# Changing a nanobody against a TfoX C-terminal domain-containing protein

Target, a TfoX C-terminal domain-containing protein from Planctomycetota (possibly one domain of it): MLTWACVGESSMSSKIRMLRNIGPLSSRWLRDAGLIFVDQLRSLGPVAVYQLLQSKGYPVSRNLLWALAAGLQDRDWRELTLDEKSQLEKQLLE

Starting nanobody (VHH): QVQLQESGGGLVQPGGSLRLSCAASGTGVRLLNMGWYRQAPGKERELVASIILDEYIRYAESVEGRFTISRDNVKNTLYLQMNSLKPEDTAMYYCRDRARNSWGQGTQVTVSS

Co-folded model of the target and the binder:
Amino acid sequence: MLTWACVGESSMSSKIRMLRNIGPLSSRWLRDAGLIFVDQLRSLGPVAVYQLLQSKGYPVSRNLLWALAAGLQDRDWRELTLDEKSQLEKQLLE
Amino acid sequence: QVQLQESGGGLVQPGGSLRLSCAASGTGVRLLNMGWYRQAPGKERELVASIILDEYIRYAESVEGRFTISRDNVKNTLYLQMNSLKPEDTAMYYCRDRARNSWGQGTQVTVSS
């Protein structure tokens, strides 16, 4: 069974709470949604993680989407270009 | 890398049913964020159904209630059960790994009397 919980336990991945750009509140939301390891975020992609949290009723904003996308690239979320943000917004509609 | 292979398309009468399969292979295949898309001649490719884990499932309005997306994690296979087919459902159907943005080659579905 390929649940997100099984995915996380089979990996030597870093924990999400240590990921660049992820603060205590976001880390808590992700953990409560069962997302603990960075490999889980990589396997889903940042847009899917954002949509999953949104569908569970968390008060997410686009800043979280930027934080996830940039964090997976080890970049500050403020370094994302307008083009990169536009591509992430496009993926939300696909 | 993920390789995706669709199957199960064909010619069917209106009101009929088909089940599409998408077999996935490659290192570390997990199928956590997947979708079915379709493209009719002269039209843009459109989302038919998507699934994130087993928790967030979306359908295009035109297929809701008639189509069902599902996944078999033992076989690493994504499915699209299509019931009550209409001529408007005629299209090439594609499987996509949305996390990796990887596409299959497609399988043709033709709904015609």

The target site comprised helical residues D39, Q40, R42, S43, L44, A48, Q51, L52, S55, K56 and L92, with L35, G45 and E94 in loops. At the start, the binder's L32, L53 and A99 gathered around target L44, and its N33 hydrogen-bonded to the L44 backbone.

All structures here, and every gain or loss in binding, came from computation, not experiment. Each step altered the template, the best design so far, and was compared with it. Nanobody residues are numbered sequentially along the chain.

## Step 1: R30M, N33L, Y56Q

R30M and N33L in CDR1, with Y56Q in CDR2, scored far below the template. R30 had rested on target V7, Y56 on Q51 and S55, and N33 had bonded to the L44 backbone. Leucine's side chain cannot make that hydrogen bond, a plausible cost, but the variant had no reliable pose and the causes could not be separated.

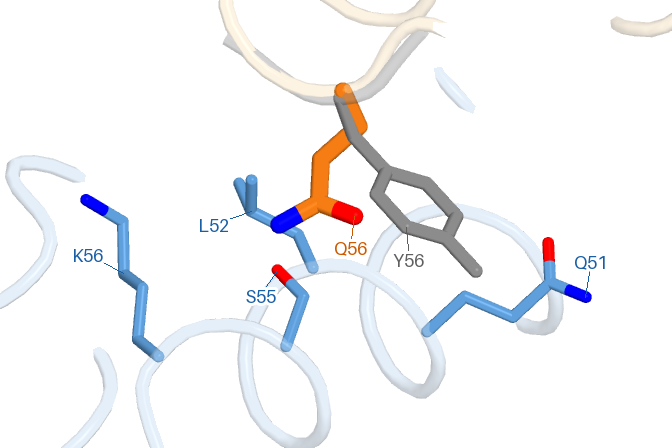
Y56Q laid onto the earlier pose by target Q51, L52, S55 and K56, with the old side chain gray, the new one orange and target residues blue. In every panel, a dashed line is a polar contact in that particular model; a bond that most other predictions lack is treated as absent in the text.

## Step 2: E55D, A99D

Pairing E55D in CDR2 with A99D in CDR3 scored far below the template. E55 had formed a salt bridge with target K56, and A99 had sat against L44. Aspartate may have been too short for the bridge, or its charge unwelcome beside a leucine; the placement was too uncertain to tell.

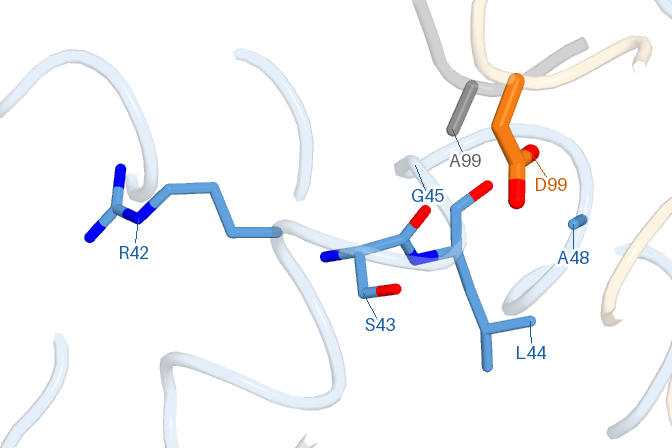
A99D beside target R42, S43, L44, G45 and A48.

## Step 3: G28H

G28H in CDR1 scored level with the template and was not kept. Neither residue held a lasting contact with the target. Binder L53 lost its packing on target W4, which suggested that this contact mattered little.

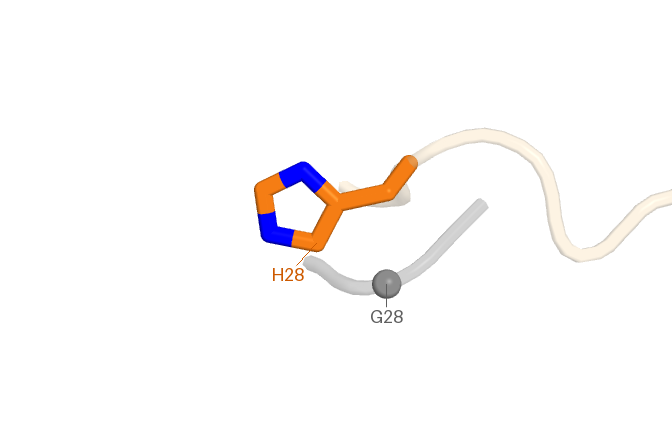
G28H with the old binder laid onto the new pose, and no target residue near enough to draw.

## Step 4: R30F, L32W, R58Y

With R30F and L32W in CDR1 and R58Y in CDR2, the design scored far below the template. R30 had lain on target V7 and L32 on L44, while R58 had only grazed Q51 and the C-terminal residues. No dependable pose emerged. The new rings may have crowded the interface, and removing the arginines also stripped away positive charge.

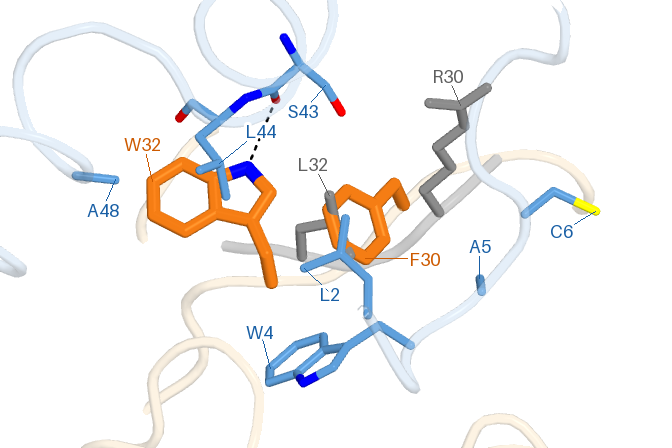
L32W and R30F with target L2, W4, A5, C6, S43, L44 and A48.

## Step 5: R58E, R98N

R58E in CDR2 and R98N in CDR3 together scored far below the template. R58 had brushed target E94, and R98 had hydrogen-bonded to its backbone. The variant found no settled position. Losing positive charge and adding an acid near this glutamate could have turned attraction into repulsion.

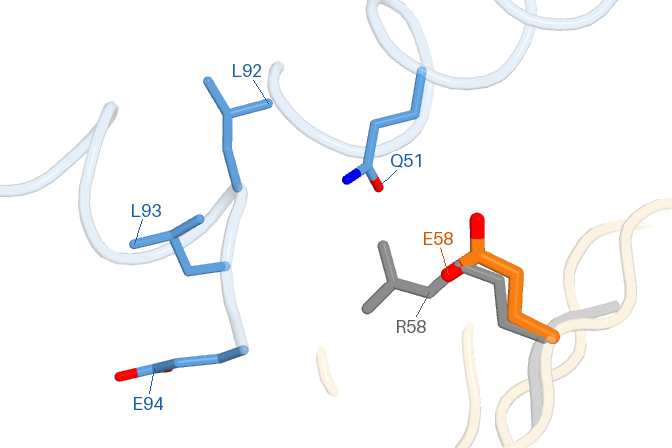
R58E laid onto the earlier pose, near target Q51, L92, L93 and E94.

## Step 6: L53W, E55M, Y56D

The CDR2 changes L53W, E55M and Y56D scored below the template. L53 had packed on target W4 and L44, E55 had paired with K56, and Y56 had covered Q51 and S55. Methionine cannot form a salt bridge and aspartate offers little packing surface, but without a trustworthy pose no single change could be blamed.

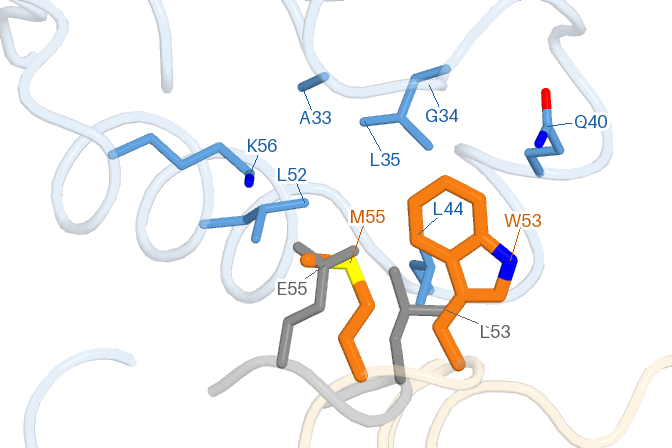
L53W and E55M among target A33, G34, L35, Q40, L44, L52 and K56.

## Step 7: V29F, R30K, L32F

V29F, R30K and L32F, all in CDR1, scored about even with the template, which stayed in place. Position 29 had no stable contact either way. K30 gave up the arginine's contact with target V7, and F32 packed on S43 where leucine had packed on L44. A ring at 32 was therefore tolerable in this combination.

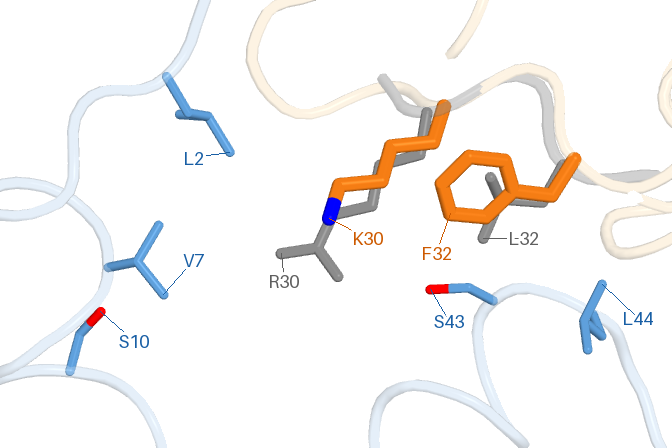
L32F and R30K with target L2, V7, S10, S43 and L44.

## Step 8: E55F

On its own, E55F in CDR2 scored below the template. Phenylalanine removed the acid that had paired with target K56, and the binder could no longer be placed with confidence. The lost salt bridge was the simplest explanation, although the ring's bulk may have contributed.

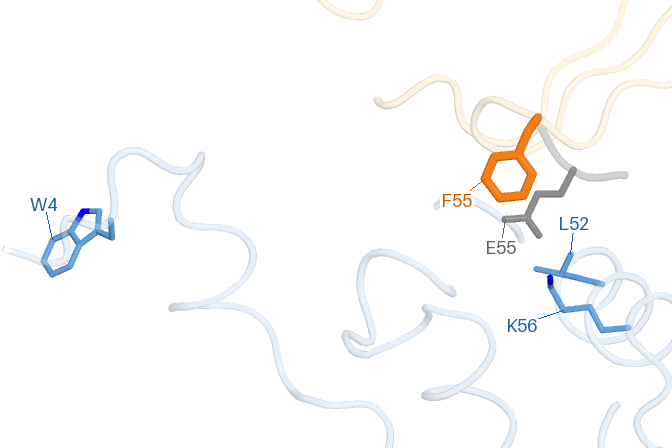
E55F near target W4, L52 and K56.

## Step 9: L31I, A99G, R100Y

L31I in CDR1, with A99G and R100Y in CDR3, scored above the template and replaced it. L31 and R100 had made no consistent contacts; now I31 grazed target S43, and Y100 packed on R42 and S43. G99 only skimmed R42 through G45, where alanine had pressed on L44.

The pose shifted. Binder L32 gained target S43 and L53 traded W4 for L52, while N33 left A48 and R96 lost its salt bridge to E94. Tyrosine can lie along an arginine without repelling it, and glycine may have made room, but neither change was tested alone.

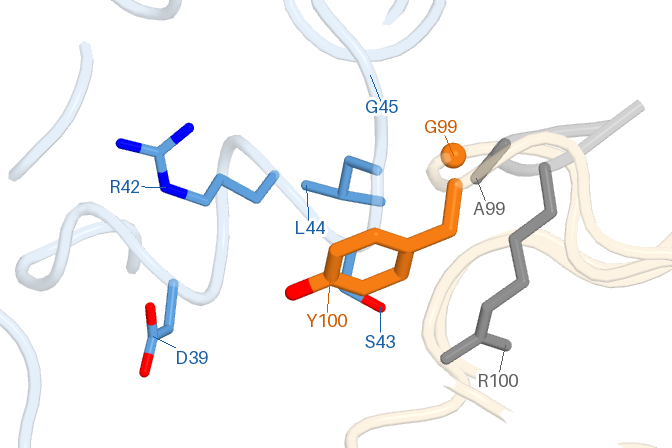
A99G and R100Y by target D39, R42, S43, L44 and G45.

## Step 10: T27Y

The CDR1 change T27Y left the score essentially unchanged and was set aside. Neither threonine nor tyrosine engaged the target steadily, so the added ring apparently had nothing to pack against.

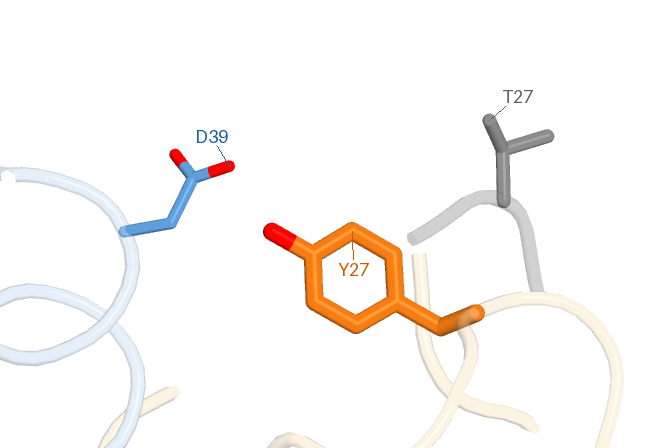
T27Y and target D39.

## Step 11: N33P

N33P in CDR1 scored far below the template. Proline still touched target L44 but could not donate a hydrogen bond to its backbone. The binder moved: Y100 left R42 and S43, and L53 left L52. New contacts from binder Y37, L47 and R96 to target E94 did not compensate. N33 seemed to fix the pose, though proline may also have distorted the loop.

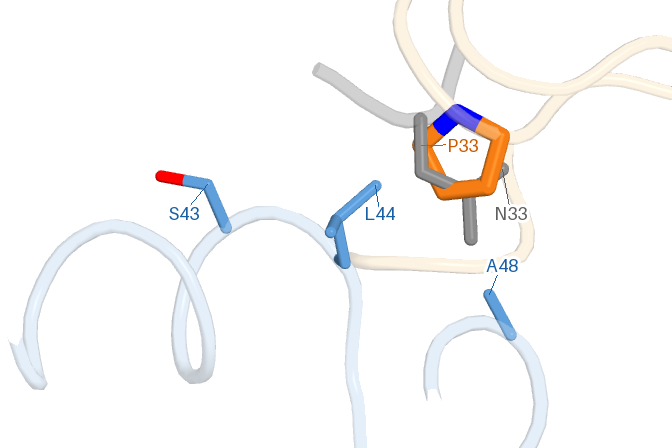
N33P beside target S43, L44 and A48.

## Step 12: L53M

L53M in CDR2 scored above the template and was carried forward. Leucine had packed on target L44 and L52; methionine kept L44 and reached L35 in place of L52. Its longer, unbranched and flexible side chain probably fitted this leucine-rich patch more closely.

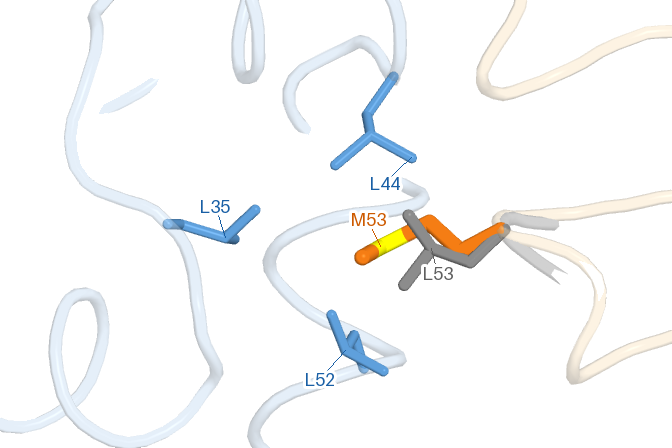
L53M with target L35, L44 and L52.

## Step 13: N33Y

Introducing N33Y in CDR1 gave a design that scored far below the template. Asparagine had both packed on target L44 and bonded to its backbone, whereas tyrosine yielded no credible pose. Its hydroxyl can donate a hydrogen bond, but at the end of a large ring it probably could not take the amide's place.

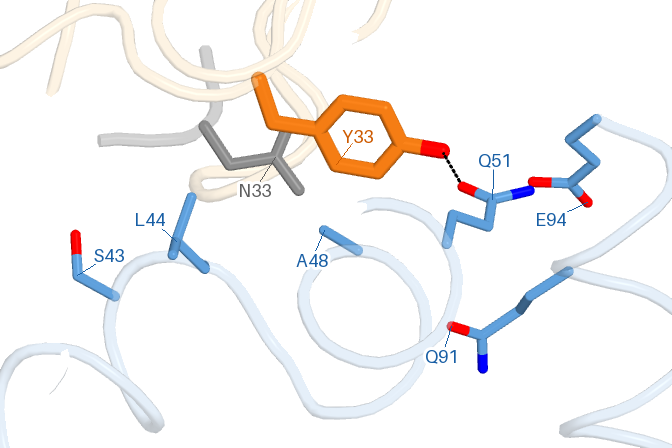
N33Y with target S43, L44, A48, Q51, Q91 and E94.

## Step 14: N33W, M53I, G99V

N33W, M53I and G99V, one in each CDR, scored far below the template. W33 lay on target V47 and A48 without the L44 hydrogen bond, I53 left L35 and L44 for T3 and W4, and V99 made only glancing contact with S43 and L44.

In the shifted pose, binder R30 abandoned Q40 and the salt bridge it had by then formed with D39, moving to C6 and V7. R96 regained E94. Added bulk at 33 or 99 may have pushed the binder off L44.

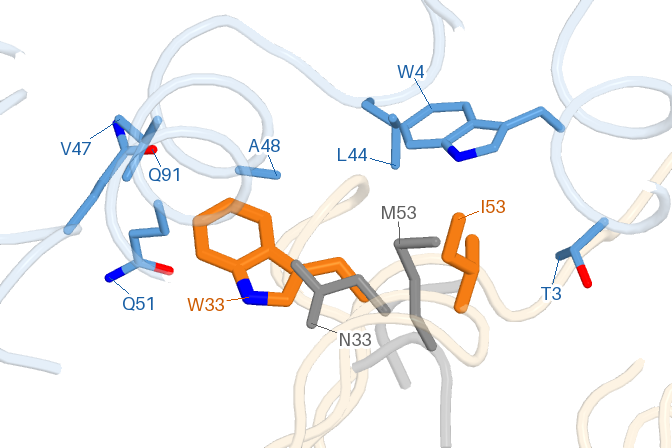
N33W and M53I with target T3, W4, L44, V47, A48, Q51 and Q91.

## Step 15: R96K

R96K in CDR3 scored on a par with the template and was not adopted. R96 had no persistent target contact in this pose, and lysine kept the charge without adding one.

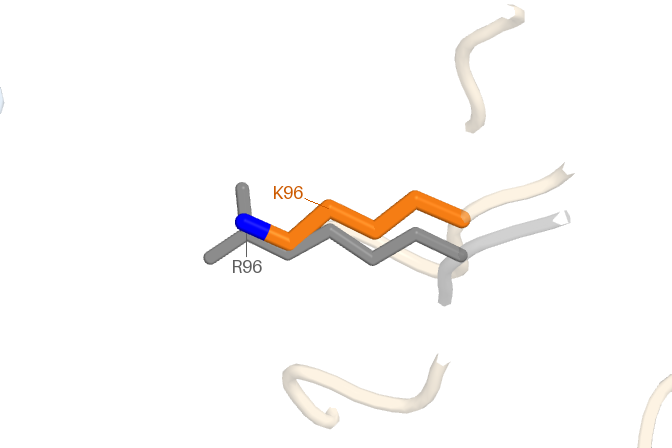
R96K, with no target residue close enough to draw.

## Step 16: T27Y, Y56I

Combining T27Y in CDR1 with Y56I in CDR2 scored above the template, and both changes were kept. Position 27 still had no steady contact. Y56 had packed on target L52 and hydrogen-bonded to S55; I56 gave up that bond but packed across Q51, L52 and S55, and binder E55 gained contact with L52.

Since T27Y alone had been neutral on an earlier template, Y56I was the likelier source of the gain. A compact nonpolar side chain may have nestled closer to this helix.

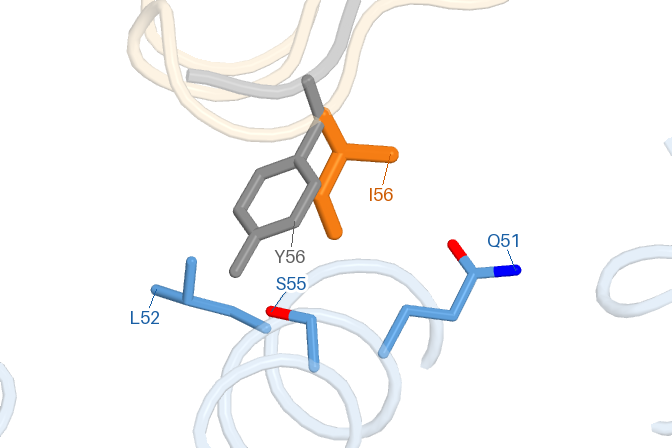
Y56I against target Q51, L52 and S55.

## Step 17: Y27T, N33Y, Y100H

Y27T and N33Y in CDR1, plus Y100H in CDR3, scored far below the template. Y27 had held no contact, but N33 had engaged target L44 and A48, and Y100 had covered R42 and S43. The resulting pose was unreliable. N33Y had been very costly by itself, so little could be learned about histidine at 100.

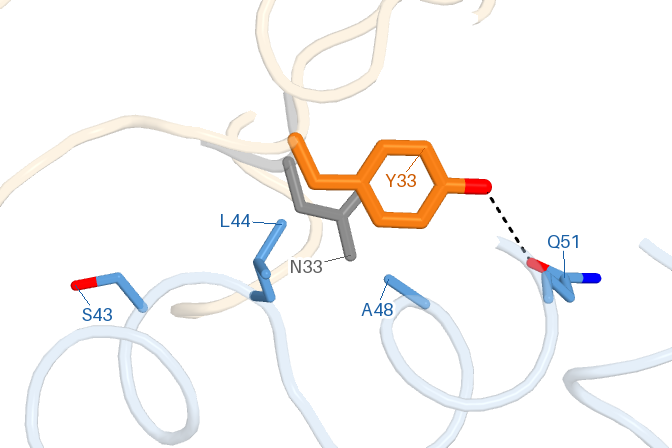
N33Y near target S43, L44, A48 and Q51.

## Step 18: E55P, R58K, R98N

The variant with E55P and R58K in CDR2 and R98N in CDR3 scored far below the template. E55 had packed on target L52 and paired with K56, R58 had by now bonded to the E94 backbone, and R98 had lightly touched E94. No convincing pose remained. Proline removed the acid and may have bent CDR2, while the other changes could have loosened the hold on E94.

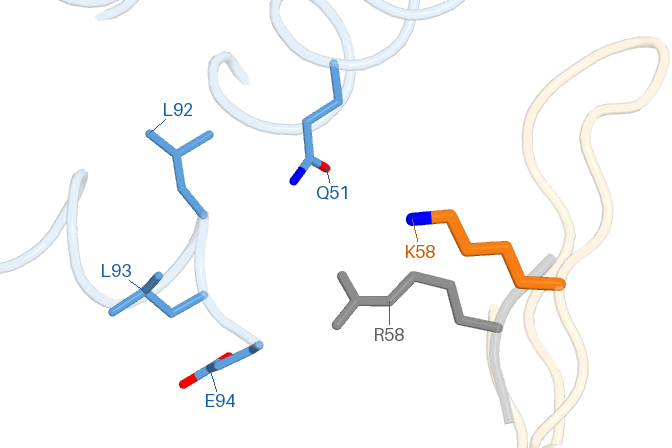
R58K beside target Q51, L92, L93 and E94.

## Step 19: L32Y, N33T

L32Y and N33T in CDR1 scored far below the template. T33 preserved both the hydrogen bond to target L44 and the packing on L44 and A48. Y32 kept S43 and L44 but lost Q40, and binder R30 lost its D39 salt bridge, Q40 packing and backbone bond to S43.

New contacts from binder I52 to Q51, R58 to L92 and R98 to Q91 did not offset this. Either change could have displaced R30; keeping the L44 hydrogen bond was evidently not enough.

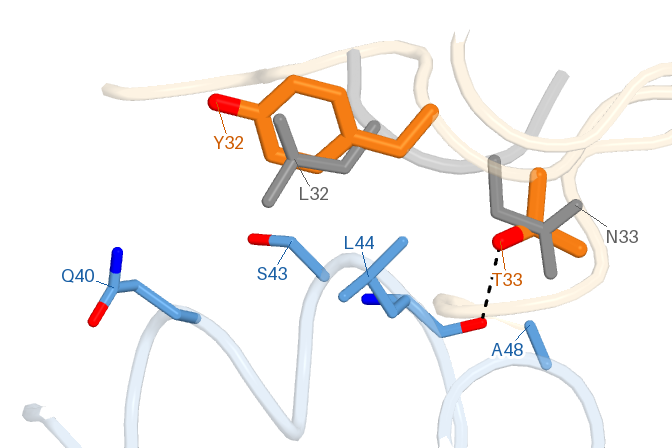
N33T and L32Y with target Q40, S43, L44 and A48.

## The final design

The best design, from step 16, carried T27Y, L31I, L53M, Y56I, A99G and R100Y. It scored far above the start, with a confidently predicted interface.

Final sequence: QVQLQESGGGLVQPGGSLRLSCAASGYGVRILNMGWYRQAPGKERELVASIIMDEIIRYAESVEGRFTISRDNVKNTLYLQMNSLKPEDTAMYYCRDRGYNSWGQGTQVTVSS

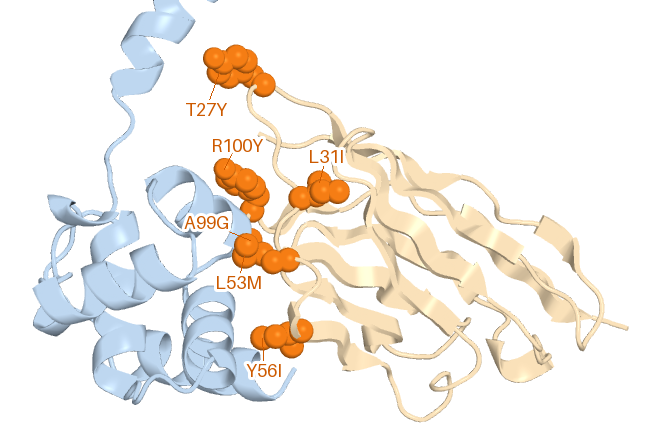
The whole final complex, with the target pale blue, the binder pale orange and side chains that differ from the start as orange spheres.

## What this target wants from a binder

The predictions favored a snug fit around target L44. Binder N33 supplied a small hydrogen-bond donor to its backbone, L32 packed on Q40, S43 and L44, and flexible M53 spanned L35 and L44. Aliphatic I52 and I56 covered the helix from A48 to S55. Y100, which arrived with G99 and I31, laid a ring on R42 and S43.

Around this core, the models favored complementary polar partners: binder R30 for target D39, E55 for K56 and R58 for the E94 backbone. The changes tried at 27, 28 and 96 made little difference alone.

The predictions argued most clearly against proline or a large ring at 33, and against giving up the glutamate at 55. Designs that put aspartate or valine at 99, or replaced R58 or R98, also scored far lower, though those changes always came with others.